Binder mutations against a DUF309 domain-containing protein

The target is a DUF309 domain-containing protein from unclassified Ignavibacteria.

Target sequence: MSDDRFDRGIQEFNGGRYFECHDLLEDLWHDTRGRDRLFLQGLIQVSVGFYHFLNCNYKGAASQFTRGLGKLDGYRPSYHGLELDRFTTEVVHWLAMAEEGLRGSVPAFDESGIPKLQPQVPHVSEQTGSVSR

Starting minibinder: KKRRKKRKKKLKKIQKILEKRFSERGTTFNTNYSPEELLTALKTGTPPPGMTQEQFNELSNLYFEYSGLDEDEEEELLQ

A model of the two together, with the target as the first chain:
């Protein structure tokens, strides 16, 4: 996906600006067709999940994380240069914390632990020791 | 432009839904907020004056559940 709104949306997400991420990606989503449309919906929903979580709206967070994870599952391990296996695994942990908050237990968390949307790591070029297997 | 007008219409519809829902619970929900006031509140994550945190959470839940939905999901939510 080569649209500037995608790159900017990812930057906003990684900067902890989840409303802004949702706003940019929703704008892009309206202009998007085909397989990418469901992928964008999944990213939007995860971003909104973190928005709700950080505003202590654990019902909203759990709902959005669940829907977003369900959409992103079909794009693992990576899509459009983004690593998604580890990312979605980490979001599952945040969903569990939102469910704790929904049940009345204040979740213990560190905002620095919120996963980043990162480039797919080049598997071959990063291996030290240089032995092909 | 076009998305801005659609957003305003969506926020007005959400206010009507919430007015009905809170009325059924015996609680008054103010529907006199402008779309601009509601959008500012959503951006900051803070209820506008006169709205409780519970009411704001339901407004934000509807706003974002309405966002990023396909037509079938959107239709189901707003029924």
């Amino acid at each position: 996906m080569s649209d500037d709104r995608f790159d900017r949306g990812i930057q906003e997400f990684n900067g902890g600006r989840y409303f802004e991420c949702h706003d940019l990606l929703e704008d892009l989503w309206h202009d998007t067709r085909g397989r990418d449309r469901l992928f964008l919906q999944g990213l939007i929903q995860v971003s909104v999940g973190f928005y709700h979580f950080l505003n202590c709206n654990y019902k909203g967070a759990a709902s959005q994380f669940t829907r977003g994870l369900g959409k992103l599952d079909g794009y693992r391990p990576s899509y459009h240069g983004l690593e998604l296996d580890r990312f979605t695994t980490e979001v599952v942990h945040w969903l569990a914390m939102a469910e704790e908050g929904l049940r009345g237990s204040v979740p213990a968390f560190d905002e620095s632990g919120i996963p980043k949307l990162q480039p797919q790591v080049p598997h071959v070029s990063e291996q030290t020791g240089s032995v092909s297997r | 432009k076009k998305r801005r007008k659609k957003r305003k219409k969506k926020l007005k519809k959400i206010q009507k839904i919430l007015e009905k829902r809170f009325s059924e619970r015996g609680t008054t929900f103010n529907t006199n907020y402008s779309p601009e006031e509601l959008l500012t509140a959503l951006k900051t994550g803070t209820p506008p004056p006169g709205m409780t945190q519970e009411q704001f959470n339901e407004l934000s839940n509807l706003y974002f559940e309405y966002s990023g939905l396909d037509e079938d999901e959107e239709e189901e939510l707003l029924q």

Every structure and outcome described here was computed, and none was measured.

The first variant made Arg4Glu and Glu73Gln in the binder's first and fourth helices, where neither original residue had steady contact with the target. The ranking was essentially unchanged, and the starting design stayed. The new side chains made no lasting contacts either, and losing a hydrogen bond from the binder's Gly68 backbone to target Gln41 had little apparent cost.

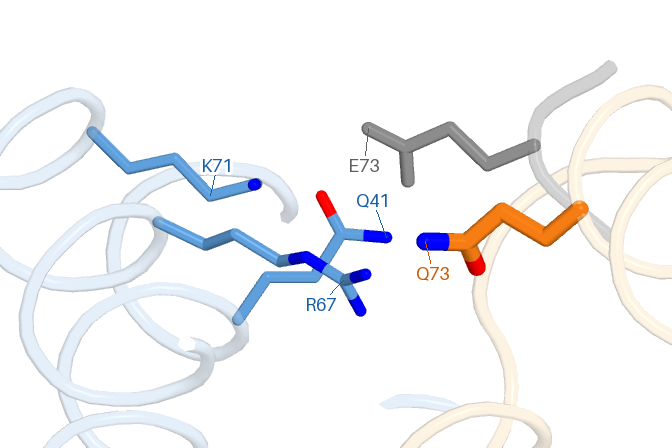
Glu73Gln with target Gln41, Arg67 and Lys71, showing the old side chain in gray, the new one in orange and target residues in blue. In every panel, a dashed line is a polar contact in that particular model; some don't hold up in repeat predictions, and the text doesn't count them.

Lys43Arg and Phe64Trp came next. Binder Lys43, in the second helix, lay against target Phe19, while Phe64, in the third, nestled among target Phe19, His22, Val48, Tyr51 and His52. The modelled interaction got much weaker, and the pair was dropped. Both replacements kept the same neighbors, and Trp64 added a backbone hydrogen bond to target Gln64. The larger indole may have fitted this aromatic-rich site poorly, although the contacts did not show why.

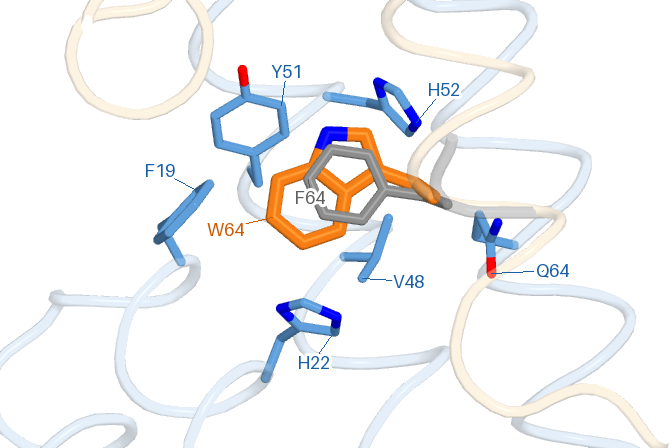
Phe64Trp with target Phe19, His22, Val48, Tyr51, His52 and Gln64.

Leu39Ala and Leu42Tyr both altered the binder's second helix. Leu39 had grazed target Phe19, and Leu42 had rested on that ring while its backbone hydrogen-bonded to target Tyr51. This variant ranked lower and was set aside. Tyr42 preserved both interactions, but Ala39 lost touch with the target. Either lost hydrophobic cover or extra bulk could have been responsible.

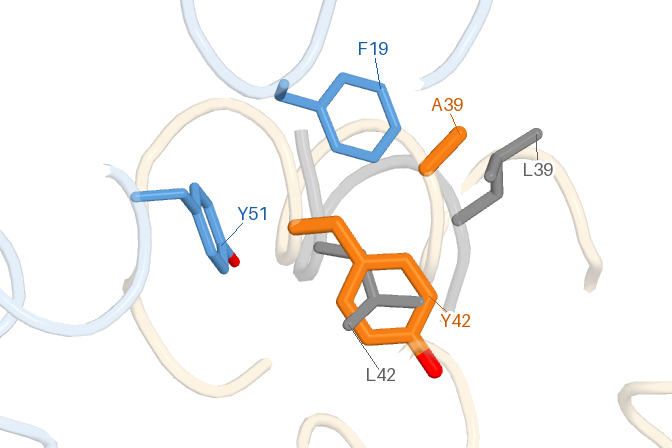
Leu42Tyr and Leu39Ala with target Phe19 and Tyr51.

In the loop after the binder's third helix, Leu69Glu and Asp70Pro replaced a leucine that brushed target Trp29 and an aspartate with no regular partner. The ranking held about level, so neither was kept. Glu69 lightly touched target Trp29, Gln41 and Arg67, Pro70 skimmed Trp29, and binder Ser67 lost its hydrogen bond to target Glu26. Such glancing contacts probably buried little surface.

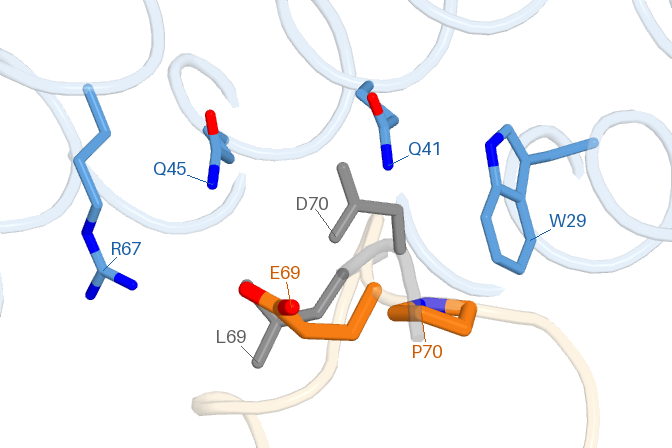
Leu69Glu and Asp70Pro with target Trp29, Gln41, Gln45 and Arg67.

Another variant combined Leu42Phe, at the binder position meeting target Phe19 and Tyr51, with Leu69Lys, at the edge of target Trp29. The predicted interaction weakened, leaving the starting design in place. Both new residues reproduced the old contacts, which therefore offered no explanation.

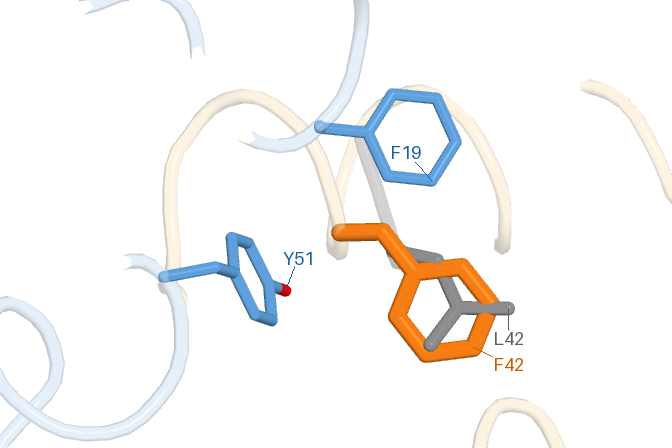
Leu42Phe with target Phe19 and Tyr51.

Arg7Lys and Ser67Leu each changed a polar contact. Binder Arg7 had formed a salt bridge with target Asp23, and Ser67 a hydrogen bond with target Glu26. The variant ranked higher and became the best design so far. Lys7 kept the salt bridge, Leu67 had no steady partner, and the binder's Gly68 backbone lost its bond to target Gln41. The contacts did not account for the gain, and neither mutation could be credited alone.

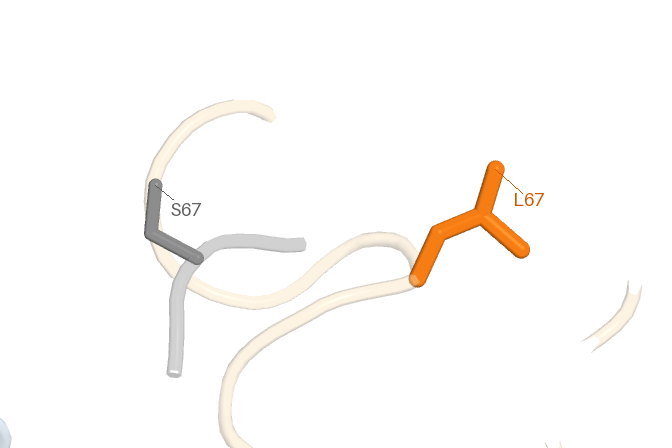
Ser67Leu, with the old binder laid onto the new pose and no target residue near enough to draw.

Leu69Ser was tested alone on this new background, where binder Leu69 had no stable contact. It made no real difference and was not retained. Ser69 only brushed target Trp29 and Gln41, suggesting a position at the margin of the interface.

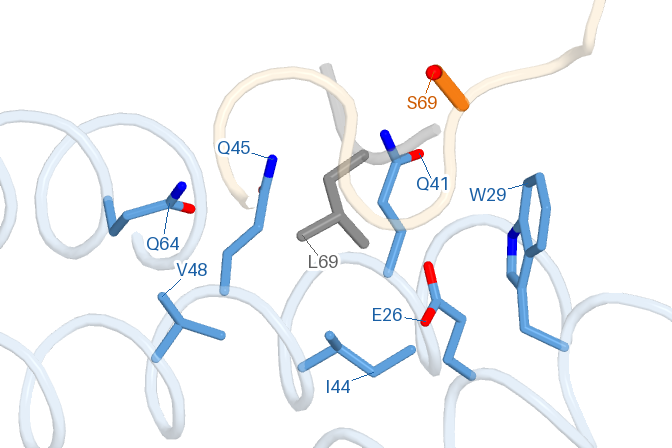
Leu69Ser with nearby target residues, including Trp29 and Gln41.

Gly68Phe put a side chain on the neighboring loop position, where the binder's glycine had only skimmed target Trp29 and Gln41. The modelled interaction got stronger, and Phe68 joined the best design so far. Its ring packed against target Trp29, Gln41, Ile44 and Gln45. As the only mutation, it earned the credit, most likely by covering a partly hydrophobic surface that glycine had left open.

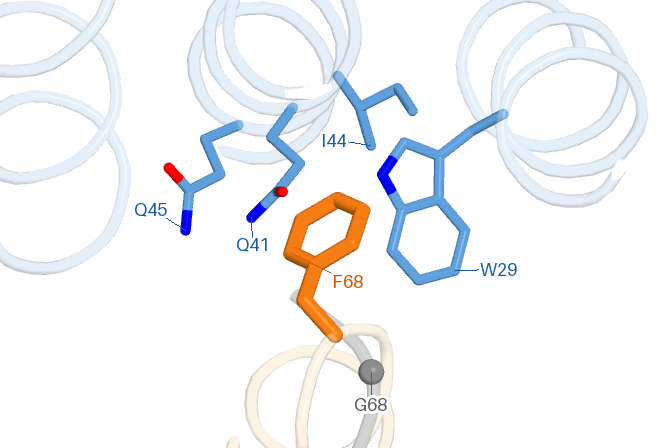
Gly68Phe with target Trp29, Gln41, Ile44 and Gln45.

Lys6Ala and Leu59Phe changed residues in the binder's first and third helices that had no lasting hold on the target. The variant ranked about the same and was not adopted. Neither replacement engaged the target, so a large hydrophobic ring seemed to offer little without a surface to cover.

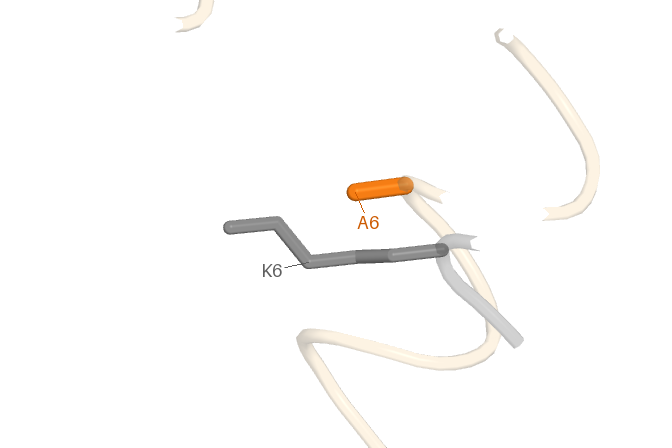
Lys6Ala, with no target residue near enough to draw.

Phe56Ile and Phe68Ile exchanged two binder rings for branched side chains. Phe56 had lightly touched target Tyr51, and Phe68 had covered the patch around target Trp29. The ranking fell sharply, and both phenylalanines stayed. Ile56 lost contact, while Ile68 still packed against target Ile44 and Gln45 and made a backbone hydrogen bond to Gln41, but no longer reached Trp29. Losing that aromatic contact was a plausible cause, though the mutation at 56 may also have disturbed the binder's own packing.

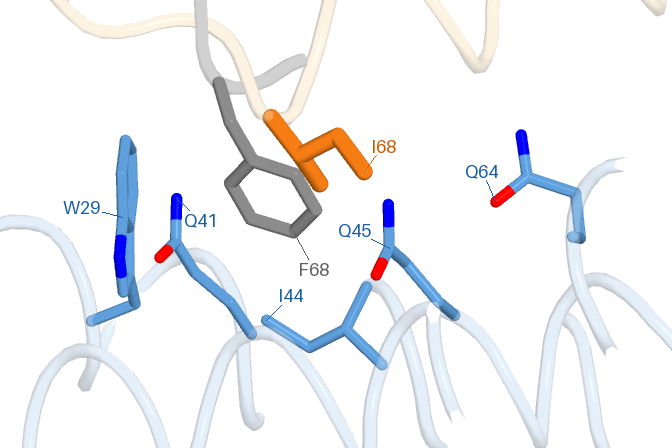
Phe68Ile with target Trp29, Gln41, Ile44, Gln45 and Gln64.

Asn32Gly, in a binder loop, and Glu74Val, in the fourth helix, replaced residues with no steady target partners. This variant ranked higher, and both mutations were carried forward. Neither new residue engaged the target, but binder Leu67 now packed against target His22. An indirect effect on the binder's shape or placement was possible, though the two mutations were not separated.

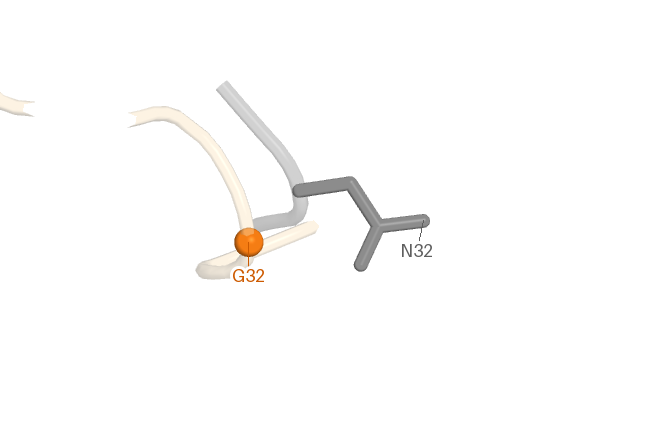
Asn32Gly, with no target residue close enough to be shown.

Asn61Ser and Leu67Met followed. Binder Asn61 had hydrogen-bonded to target Asn57, and Leu67 had lain against target His22 and Glu26. The modelled interaction got weaker, so both were discarded. Ser61 kept the hydrogen bond, whereas Met67 left His22 and packed against target Glu26, Trp29 and Ile44. Contacts also shifted elsewhere, with binder Lys10 replacing Lys7 as the salt-bridge partner of Glu26. The longer, more flexible methionine may have unsettled the fit.

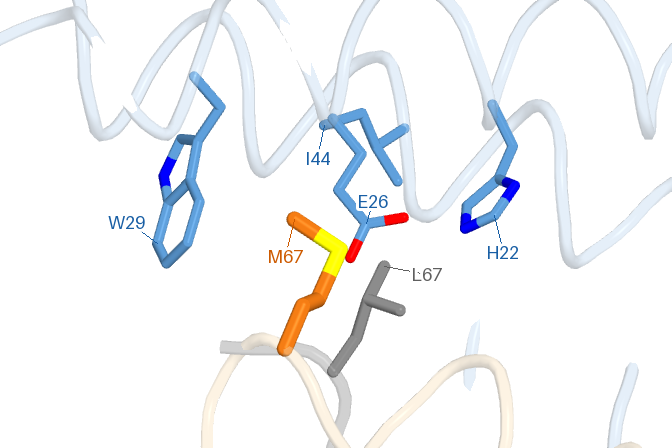
Leu67Met with target His22, Glu26, Trp29 and Ile44.

Asn61Asp and Phe68Ser altered the binder's hydrogen-bond partner for target Asn57 and its ring on the Trp29 patch. The variant ranked far lower and was rejected. Asp61 maintained the bond, but Ser68 only grazed target Gln41 and Gln45, and binder Lys7, Glu65 and Leu67 also lost contacts. A small polar side chain probably could not replace the ring, although the new charge at 61 might have contributed.

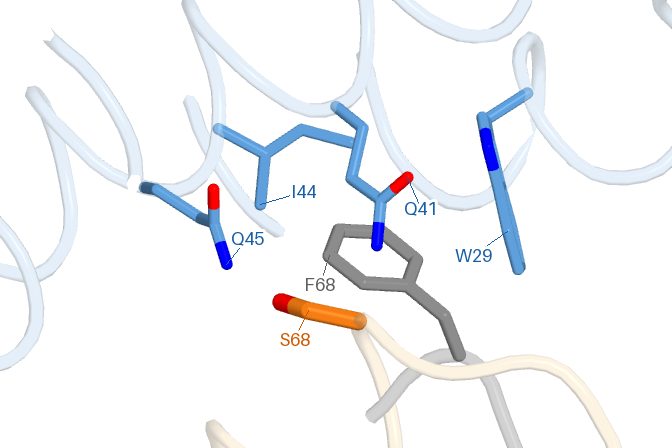
Phe68Ser with target Trp29, Gln41, Ile44 and Gln45.

Lys1Arg changed the binder's first residue, which had no steady partner, and Ser60Glu changed a third-helix residue in faint contact with target Tyr51 and His52. The predicted interaction weakened, and neither was kept. Arg1 remained unengaged, while Glu60 packed against both rings and hydrogen-bonded to target Tyr51 and Asn57. Partly burying a carboxylate may have cost more than these added contacts returned.

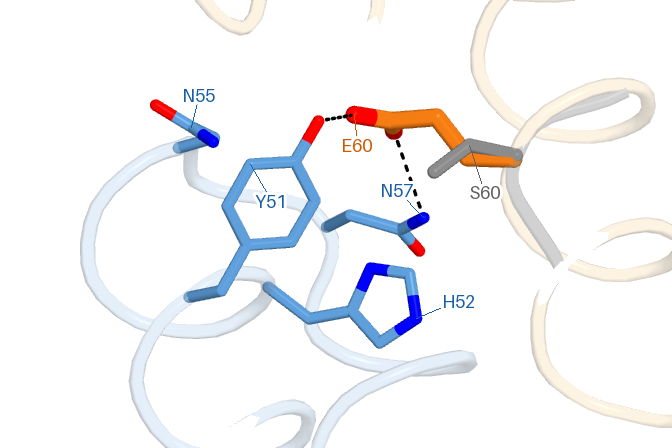
Ser60Glu with target Tyr51, His52, Asn55 and Asn57.

Gly45Phe was paired with Asn61Ser. The binder's loop residue Gly45 had brushed target Tyr51 and Asn55, and Asn61 had bonded to target Asn57. The ranking hardly moved, and the best design so far stood. Phe45 packed against target Tyr51, Asn55 and Asn57, and Ser61 kept the bond, but binder Phe64 lost target His52 and Leu67 lost target His22. Gains and losses may have cancelled. The tolerance of Ser61 here also hinted that methionine had caused the earlier decline.

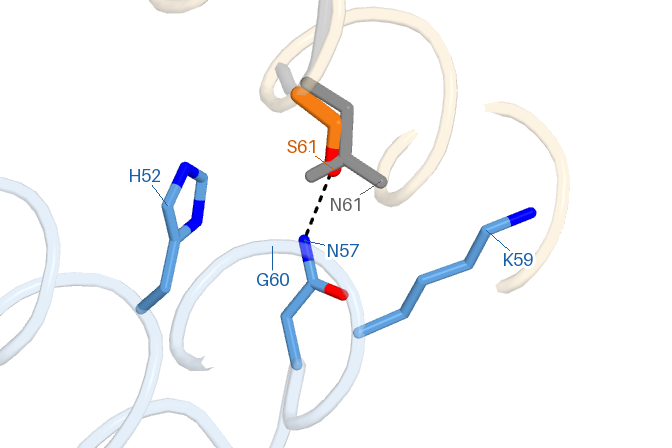
Asn61Ser with target His52, Asn57, Lys59 and Gly60.

Leu42Phe returned alongside Asn57Ser. Binder Leu42 now made only its backbone hydrogen bond to target Tyr51, and binder Asn57 packed against the target's own Asn57. The predicted interaction was about as strong as before, and the pair was left out. Phe42 kept the bond and reached target Phe19, while Ser57 made only light contact and binder Leu67 again lost target His22. A ring at 42 had brought no evident advantage in any pairing tried.

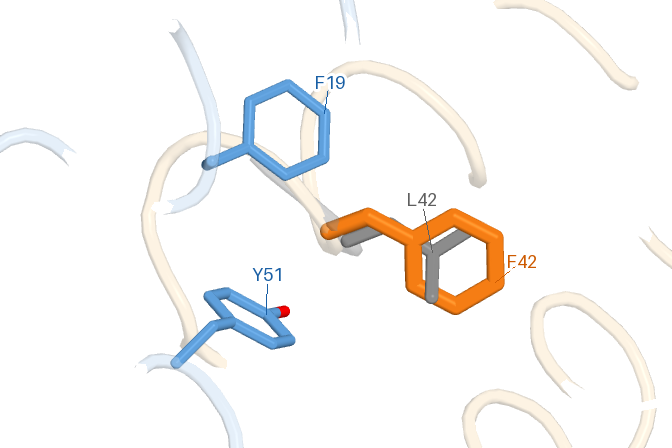
Leu42Phe beside target Phe19 and Tyr51.

Lys43Arg was also tried with Glu65Asp. Binder Lys43 rested on target Phe19, and Glu65 packed against target Arg67 and formed a salt bridge with it. The variant ranked about level and was not taken up. Arg43 and Asp65 preserved the Phe19 contact and the salt bridge, respectively, and Asp65 traded its packing for a hydrogen bond to target Gln64. Since arginine was tolerated here, Phe64Trp looked the likelier cause of the earlier large drop.

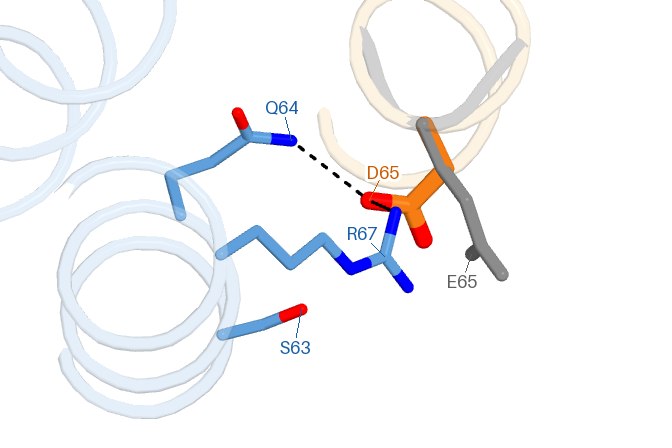
Glu65Asp with target Ser63, Gln64 and Arg67.

The best design overall carried Arg7Lys, Asn32Gly, Ser67Leu, Gly68Phe and Glu74Val. It ranked far higher than the start, and its interface was predicted with confidence.

Final sequence: KKRRKKKKKKLKKIQKILEKRFSERGTTFNTGYSPEELLTALKTGTPPPGMTQEQFNELSNLYFEYLFLDEDEVEELLQ

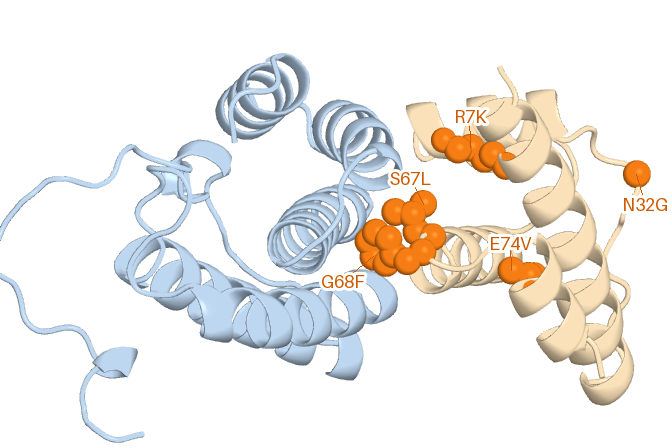
The final complex, with the target in pale blue, the binder in pale orange and the side chains that differ from the start as orange spheres.

Against this target, the predictions favored phenylalanine at two binder positions: 64, among target Phe19, His22, Val48, Tyr51 and His52, and 68, against target Trp29, Gln41, Ile44 and Gln45. Between them, Leu67 covered target His22 and Glu26. Complementary charges accompanied this packing, with binder Arg3 pairing with target Asp27 and Asp31, Lys7 with Asp23 and Glu26, and an acidic residue at 65 with Arg67. Binder position 43 accepted lysine or arginine against target Phe19, the backbone at 42 bonded to target Tyr51, and a small polar residue at 61 bonded to target Asn57.

The predictions argued against tryptophan at binder position 64, isoleucine or serine at 68, methionine at 67 and glutamate at 60, though each was tested alongside another mutation. They favored keeping the leucines at 39 and 42, and they rewarded added bulk most clearly where a ring covered the target's Trp29 patch.